The surface this nanobody covers on KaiB, a circadian clock protein from Chromatiaceae, is mainly a helix and a neighbouring strand, together with nearby loops. It offers charged side chains, a hydrophobic patch and backbone groups free to hydrogen-bond.

Target sequence: MLSLKLYVTGLTPSSQQLIQQLRTLLTHYYADDYTLAVLDIFEHPQEAYDDVIYATPTLVKILPLPVTQIIGNLSDRERVLAGLQIKHLQPIHFS

Starting binder: QVQLVESGGGLVQSGDSLRLSCTASGRTFSPDSMGWYRQAPGKRRELVADIFRSGNTIYADSVKGRFTISRDNTKDTVYLQMNSLKPEDTAVYYCNAEYNRYLKRYWGKGTQVTVSS

Predicted structure:
């Protein structure tokens, strides 16, 4: 079970596009076995404070532990997958 | 205990329209988001459209301009108006509701949409 929070500043067109990209990505890897709670910091200031949110957009992995944050540049698919510790279905290249 | 009941699927011809609906029950407050996903045979489930309690919407690129999502927060019901349907829209359409307070997603059982040429 993958449980995520996405903190945004308003549901602007850019935030909507990001949410679309993330839901598409997560649905591809996890089907219906994930949650992505979208939290506008203006509507959820206490939650943002408790999760130590300094900037938006920030993606927070709540489960599985450990809790992890990915701050900014969330449209980069590989960055999100790496930050969430999700392995690709494709072969791993030599590093 | 949240239950989602979809309706409105069917068999139509290319170019036709259909309207799907889905009602969430089991809570006294509205879902933070409701949406539609679809799954064609042999393919992965994909996002179609999503709508927040505020009325803000998200669409997959493949349906922009043809599909419209809306919701009635007094009935906790989401609608998907599907216009200019194409054979590639053929899929089982699943309703989804997400409650941020619990970090929980709930799914309907799906409704079949079939678009013949």
């Amino acid at each position: 079970m993958l449980s995520l929070k996405l903190y945004v500043t308003g549901l602007t067109p850019s935030s909507q596009q990001l949410i679309q990209q993330l839901r598409t990505l997560l649905t591809h890897y996890y089907a219906d076995d994930y949650t992505l709670a979208v939290l506008d910091i203006f509507e959820h200031p206490q939650e943002a404070y408790d999760d130590v949110i300094y900037a938006t957009p920030t993606l927070v992995k709540i489960l599985p532990l450990p809790v992890t944050q990915i701050i900014g540049n969330l449209s980069d698919r590989e960055r999100v997958l790496a930050g969430l510790q999700i392995k690709h279905l494709q072969p791993i290249h030599f590093s | 205990q949240v239950q989602l009941v979809e309706s409105g699927g069917g068999l139509v011809q290319s170019g036709d329209s259909l309207r799907l609906s889905c009602t969430a029950s089991g809570r006294t407050f509205s879902p933070d988001s409701m949406g539609w996903y679809r799954q064609a045979p042999g393919k992965r489930r994909e996002l179609v459209a999503d709508i927040f309690r505020s009325g803000n919407t998200i669409y997959a690129d493949s349906v922009k301009g043809r599909f419209t999502i809306s919701r009635d927060n007094t009935k906790d019901t989401v609608y998907l108006q599907m216009n200019s349907l194409k054979p590639e829209d053929t899929a089982v359409y699943y309703c989804n509701a997400e409650y941020n307070r619990y970090l929980k997603r709930y799914w309907g059982k799906g409704t079949q949409v079939t678009v013949s040429s």

Nothing here was measured: all structures and effects on binding are computed predictions. Numbering runs sequentially along each chain, without an antibody scheme.

At the start, the binder's CDR2 loop sits against the helix, CDR3 follows the strand, and framework residues reach target T27, H28 and D32. Each step mutates the working design, the best so far, and is judged against it.

We begin with Y102D, at a CDR3 tyrosine with no lasting target contact. The predicted call is worse, so the starting design stays. The aspartate finds no steady partner either, while binder R45, L103 and W107 lose contacts. Nothing at position 102 itself explains this.

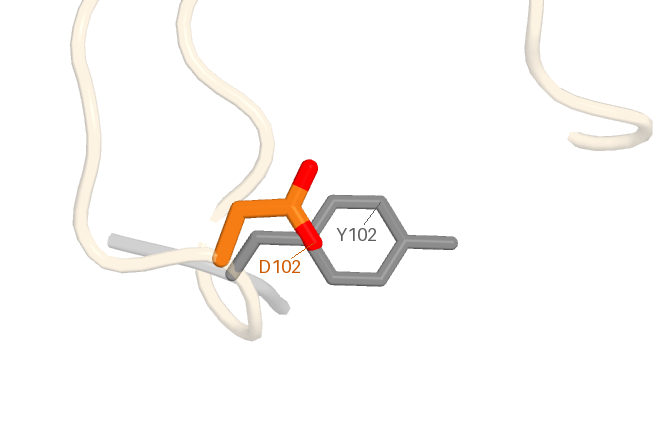
Y102D, with no target residue near enough to draw; close-ups show old side chains gray, new ones orange and target residues blue. Throughout, dashed lines are the polar contacts of just the one model drawn; only those that persist from model to model count as bonds in the text.

Next come D50Q and Y59T in CDR2. D50 forms a salt bridge with target R23, and the backbone of Y59 hydrogen-bonds to target Q20. The computed consequence for complex formation is a large loss. The variant cannot be placed reliably on KaiB. Removing the acid is a plausible cause, though the mutations cannot be separated.

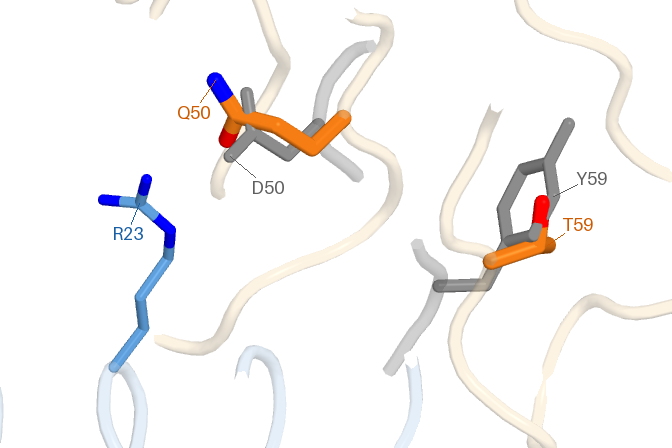
D50Q and Y59T, with target R23.

D50Q is now paired with K104Q, at a CDR3 lysine that only grazes target T35. This binder is predicted to be a far weaker hit than the working design, and its placement is uncertain. The shared D50Q points toward the salt bridge, without isolating it.

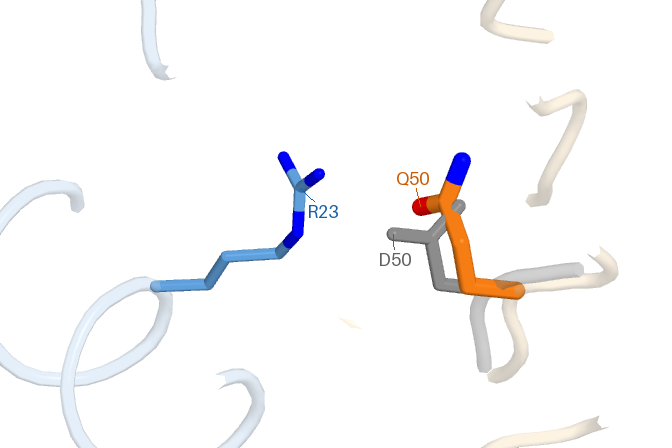
D50Q beside target R23.

F52Y adds a hydroxyl to a CDR2 ring resting on target L11, I19 and V38. The modelled binding outlook is negative. Tyrosine hydrogen-bonds to target R23 but gives up I19, suggesting that a polar tip fits this hydrophobic patch poorly even when it finds a partner.

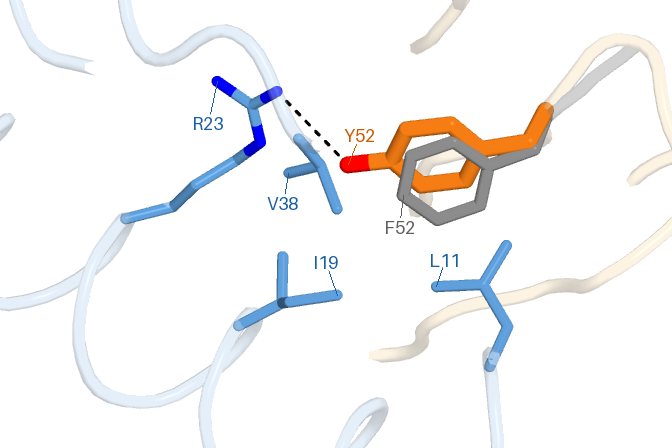
F52Y among target L11, I19, R23 and V38.

E98L replaces a CDR3 glutamate that pairs with target R23, lies against T35 and L36, and hydrogen-bonds to the L36 backbone. The model's call is worse. The binder adopts a different pose, with leucine against target A37. The glutamate's polar bonds, which leucine cannot make, probably help set the orientation.

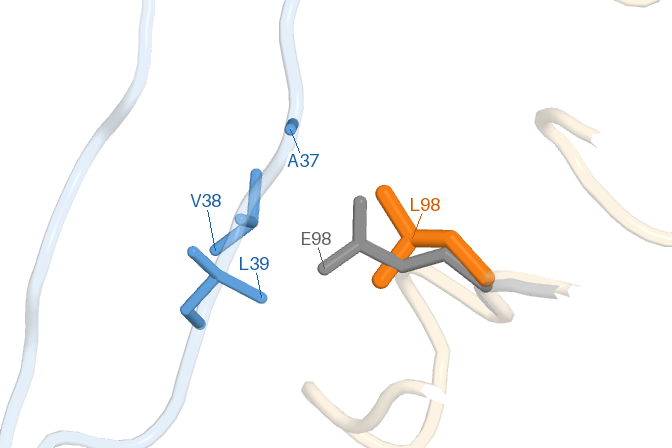
E98L with target A37, V38 and L39, the old binder laid onto the new pose.

R105W changes a CDR3 arginine that touches target Y34 and T35, hydrogen-bonds to the side chain and backbone of Y34, and sits near the like charge of target R23. The predicted effect on complex formation is a large loss, with no dependable pose. The arginine's bonds may be worth more than any repulsion costs.

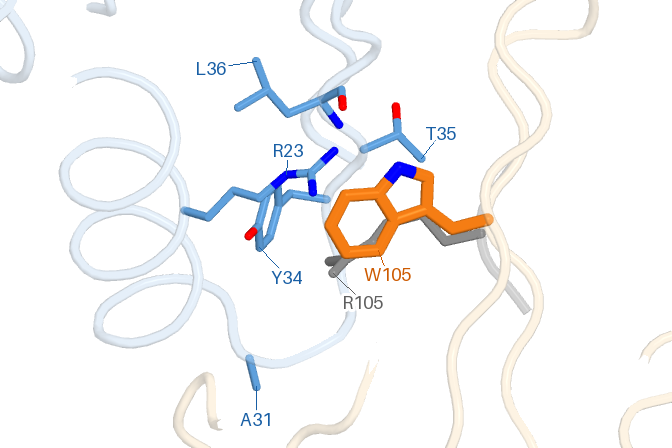
R105W near target R23, Y34 and T35.

F52G strips away the ring that meets target L11, I19 and V38. The resulting binder is expected to be a much weaker hit. No convincing complex emerges, probably because glycine leaves the patch uncovered and makes CDR2 more flexible. The starting sequence remains the working design.

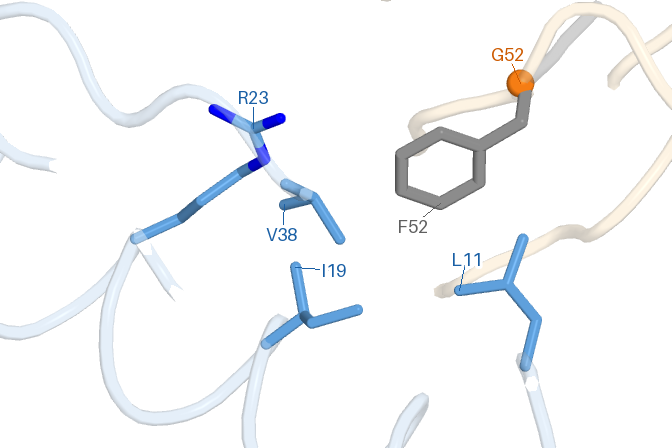
F52G laid onto the earlier pose, with target L11, I19, R23 and V38.

S54R and N100W come together. In CDR2, S54 just brushes target L11; in CDR3, N100 touches target A37 and L39 and hydrogen-bonds to the V38 backbone. The predicted binding outlook is positive, and both mutations join the working design. R54 forms a salt bridge with target E43, while W100 lies on target A37 and V38 and bonds to the L36 backbone. Either could supply the gain.

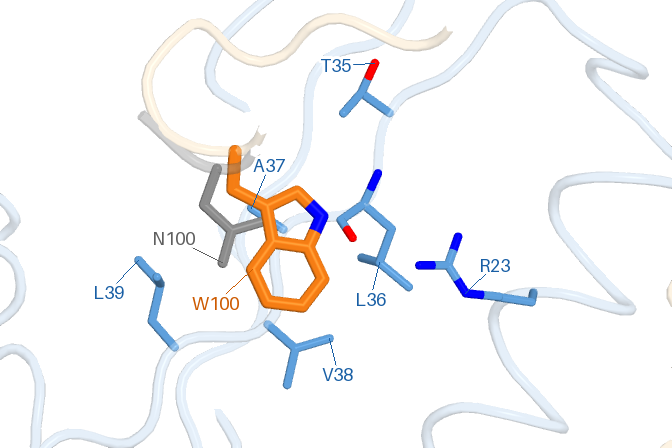
N100W along target L36, A37, V38 and L39.

E98S with R105W alters the glutamate paired with target R23 and the arginine bonded to target Y34. The computed call is far worse, and no pose can be trusted. R105W was already damaging alone, so this says little about serine.

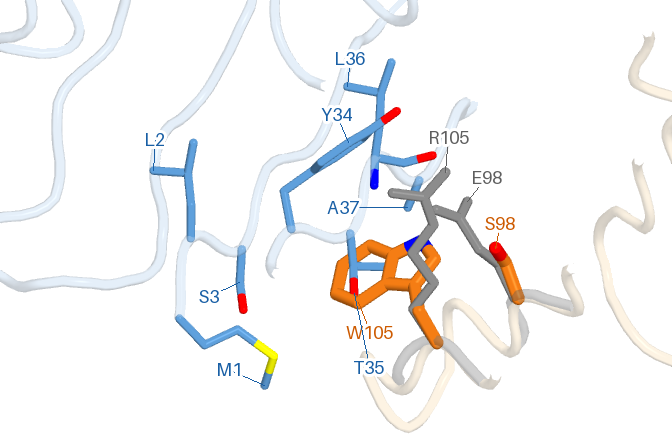
R105W and E98S laid onto the earlier pose, with target Y34, T35, L36 and A37.

Y59S and K104G change residues that now only skim target Q20 and T35, respectively. The modelled consequence for the complex is a large loss, leaving no reliable placement. Such light contacts do not explain it; perhaps these residues support the binder's own shape.

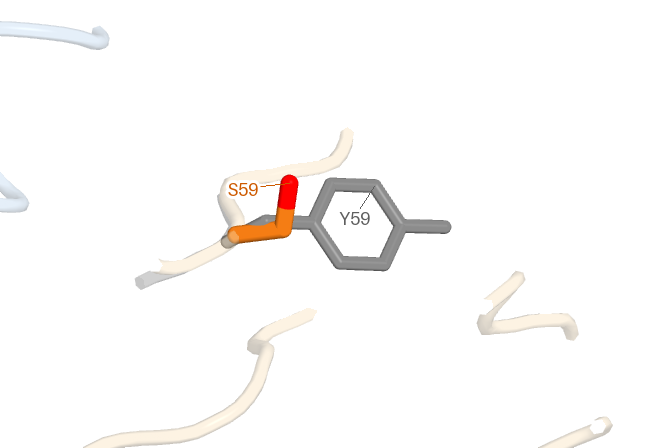
Y59S, with no target residue close enough to draw.

The next step combines N56K and L103Y. N56 in CDR2 touches target L11, while L103 in CDR3 meets target S3 and I62 and bonds through its backbone to target T35. This binder is a weaker predicted hit. Lysine keeps the L11 contact, but tyrosine retains only S3. The larger ring may fit badly, though lysine could share the blame.

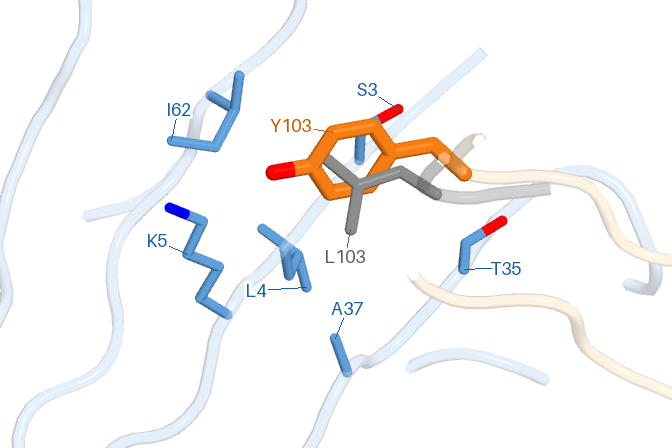
L103Y near target S3, T35 and I62.

N56F changes that same asparagine beside target L11, this time alone. The computed binding outlook is positive, and F56 is carried forward. Its ring spans target L11, Q16 and I19, while binder T57 and D61 gain hydrogen bonds to target Q16 and Q20, respectively. It probably extends the hydrophobic cover provided by binder F52.

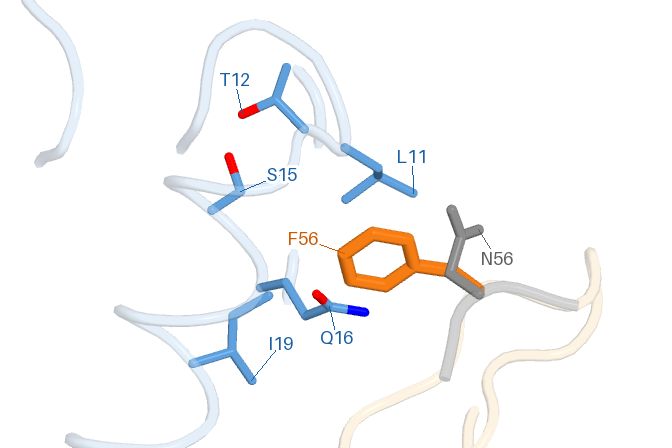
N56F with target L11, Q16 and I19.

W100Y exchanges the tryptophan that covers target L36, A37 and V38 and bonds to the L36 backbone. The predicted call is far worse. Tyrosine lies over target A37, V38 and L39, bonding to the V38 backbone instead, and binder Y37 and L47 lose contacts. An aromatic ring alone seems insufficient; tryptophan's shape and the placement of its ring NH may matter.

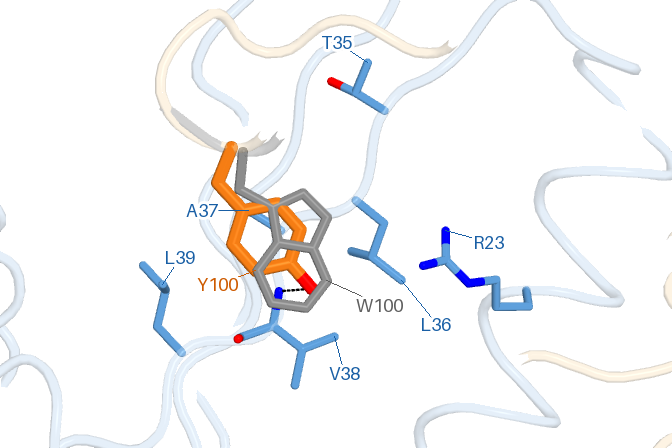
W100Y along target L36, A37, V38 and L39.

W100N restores the original residue at that same site on the target strand. The expected consequence for complex formation is a loss. Asparagine touches only target A37, and binder L103 loses its backbone bond to target T35. With binder R54 still present, this reversal suggests that tryptophan contributes in its own right.

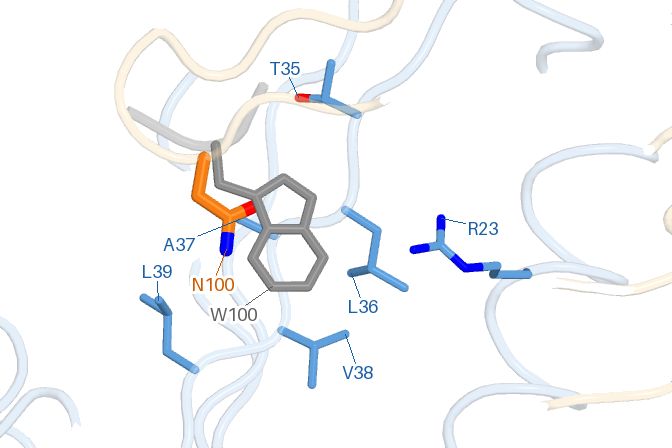
W100N beside target L36, A37 and V38.

R105Q puts a neutral, polar residue in place of the arginine bonded to target Y34 and close to target R23. The binder is modelled as a far weaker hit, with no well-defined pose. As with tryptophan here, removing the like charge does not pay, so arginine's reach and hydrogen bonding probably matter more.

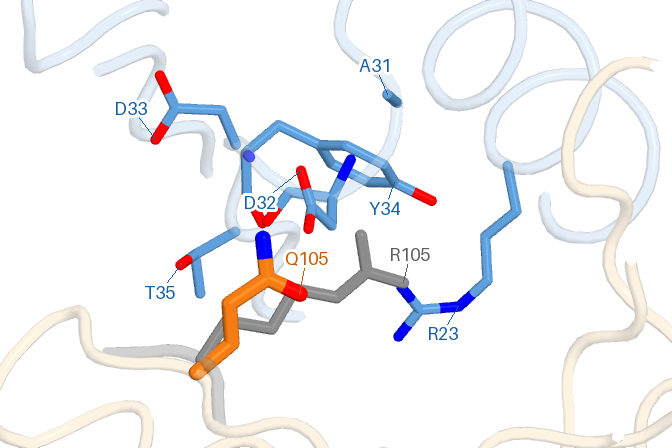
R105Q laid onto the earlier pose, with target R23, D32 and Y34.

R54K swaps the arginine paired with target E43 for another basic residue. The predicted binding outlook is neutral, and the working design keeps arginine. Lysine makes the same salt bridge, suggesting that either positive side chain serves.

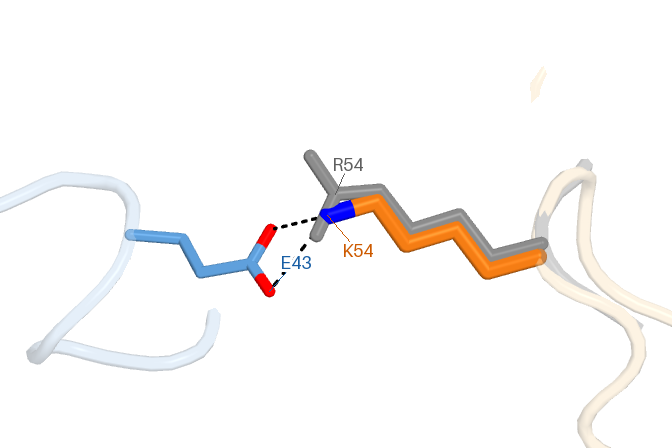
R54K beside target E43.

D50Y and L103F put rings in place of the aspartate paired with target R23 and the leucine against target S3, T35 and I62. The computed call is far worse, and the binder has no credible placement. Lost charge pairing would fit the earlier D50 variants, but added bulk at either position could contribute.

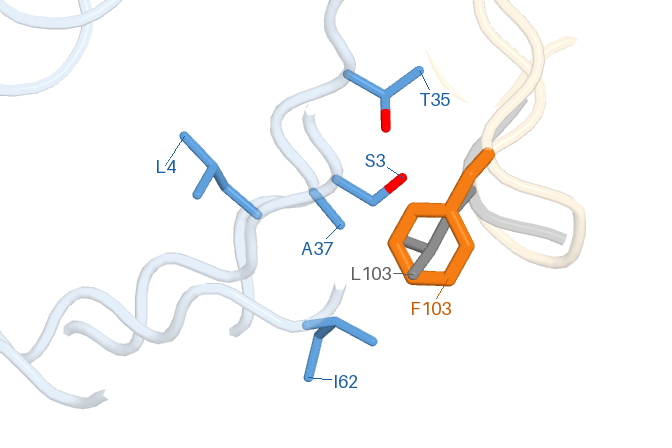
L103F near target S3, T35 and I62.

F56R replaces the ring lying across target L11, Q16 and I19. The predicted consequence for the complex is a large loss. Arginine holds only L11, and the hydrogen bonds from binder T57 to target Q16 and binder W100 to target L36 disappear. Like asparagine and lysine here, it appears too polar to cover the patch well.

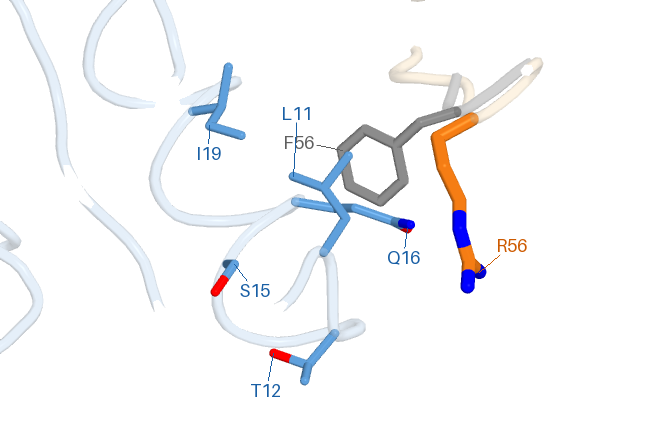
F56R with target L11, Q16 and I19.

The best design overall carries S54R, N56F and N100W. It is predicted to be far better than the start, and its interface is modelled with confidence.

Final binder: QVQLVESGGGLVQSGDSLRLSCTASGRTFSPDSMGWYRQAPGKRRELVADIFRRGFTIYADSVKGRFTISRDNTKDTVYLQMNSLKPEDTAVYYCNAEYWRYLKRYWGKGTQVTVSS

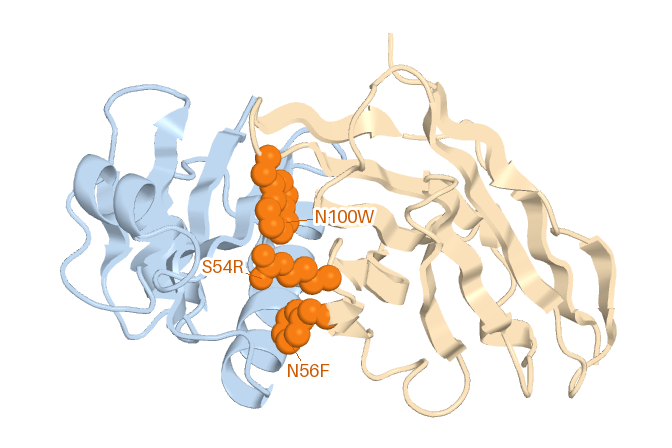
The whole final complex, with the target pale blue, the binder pale orange and side chains that differ from the start as orange spheres.

For this face of KaiB, the predictions favor phenylalanines at binder positions 52 and 56 over the patch around target L11 and I19, and tryptophan at 100 to cover the strand and bond to its backbone. They favor acids at binder 50 and 98 facing target R23, although D50 is only changed alongside other residues, and arginine at 105 against target Y34. Arginine and lysine do about equally well at binder 54, opposite target E43, but the benefit of that charge is never isolated.

The predictions argue against neutralizing those acids, putting polar groups or glycine over the hydrophobic patch, and replacing binder R105 merely because a like charge is near. More tentatively, they favor leucine over aromatic rings at binder 103. They also counsel care with binder Y59, Y102 and K104: a side chain that makes little contact with the target is not necessarily free to change.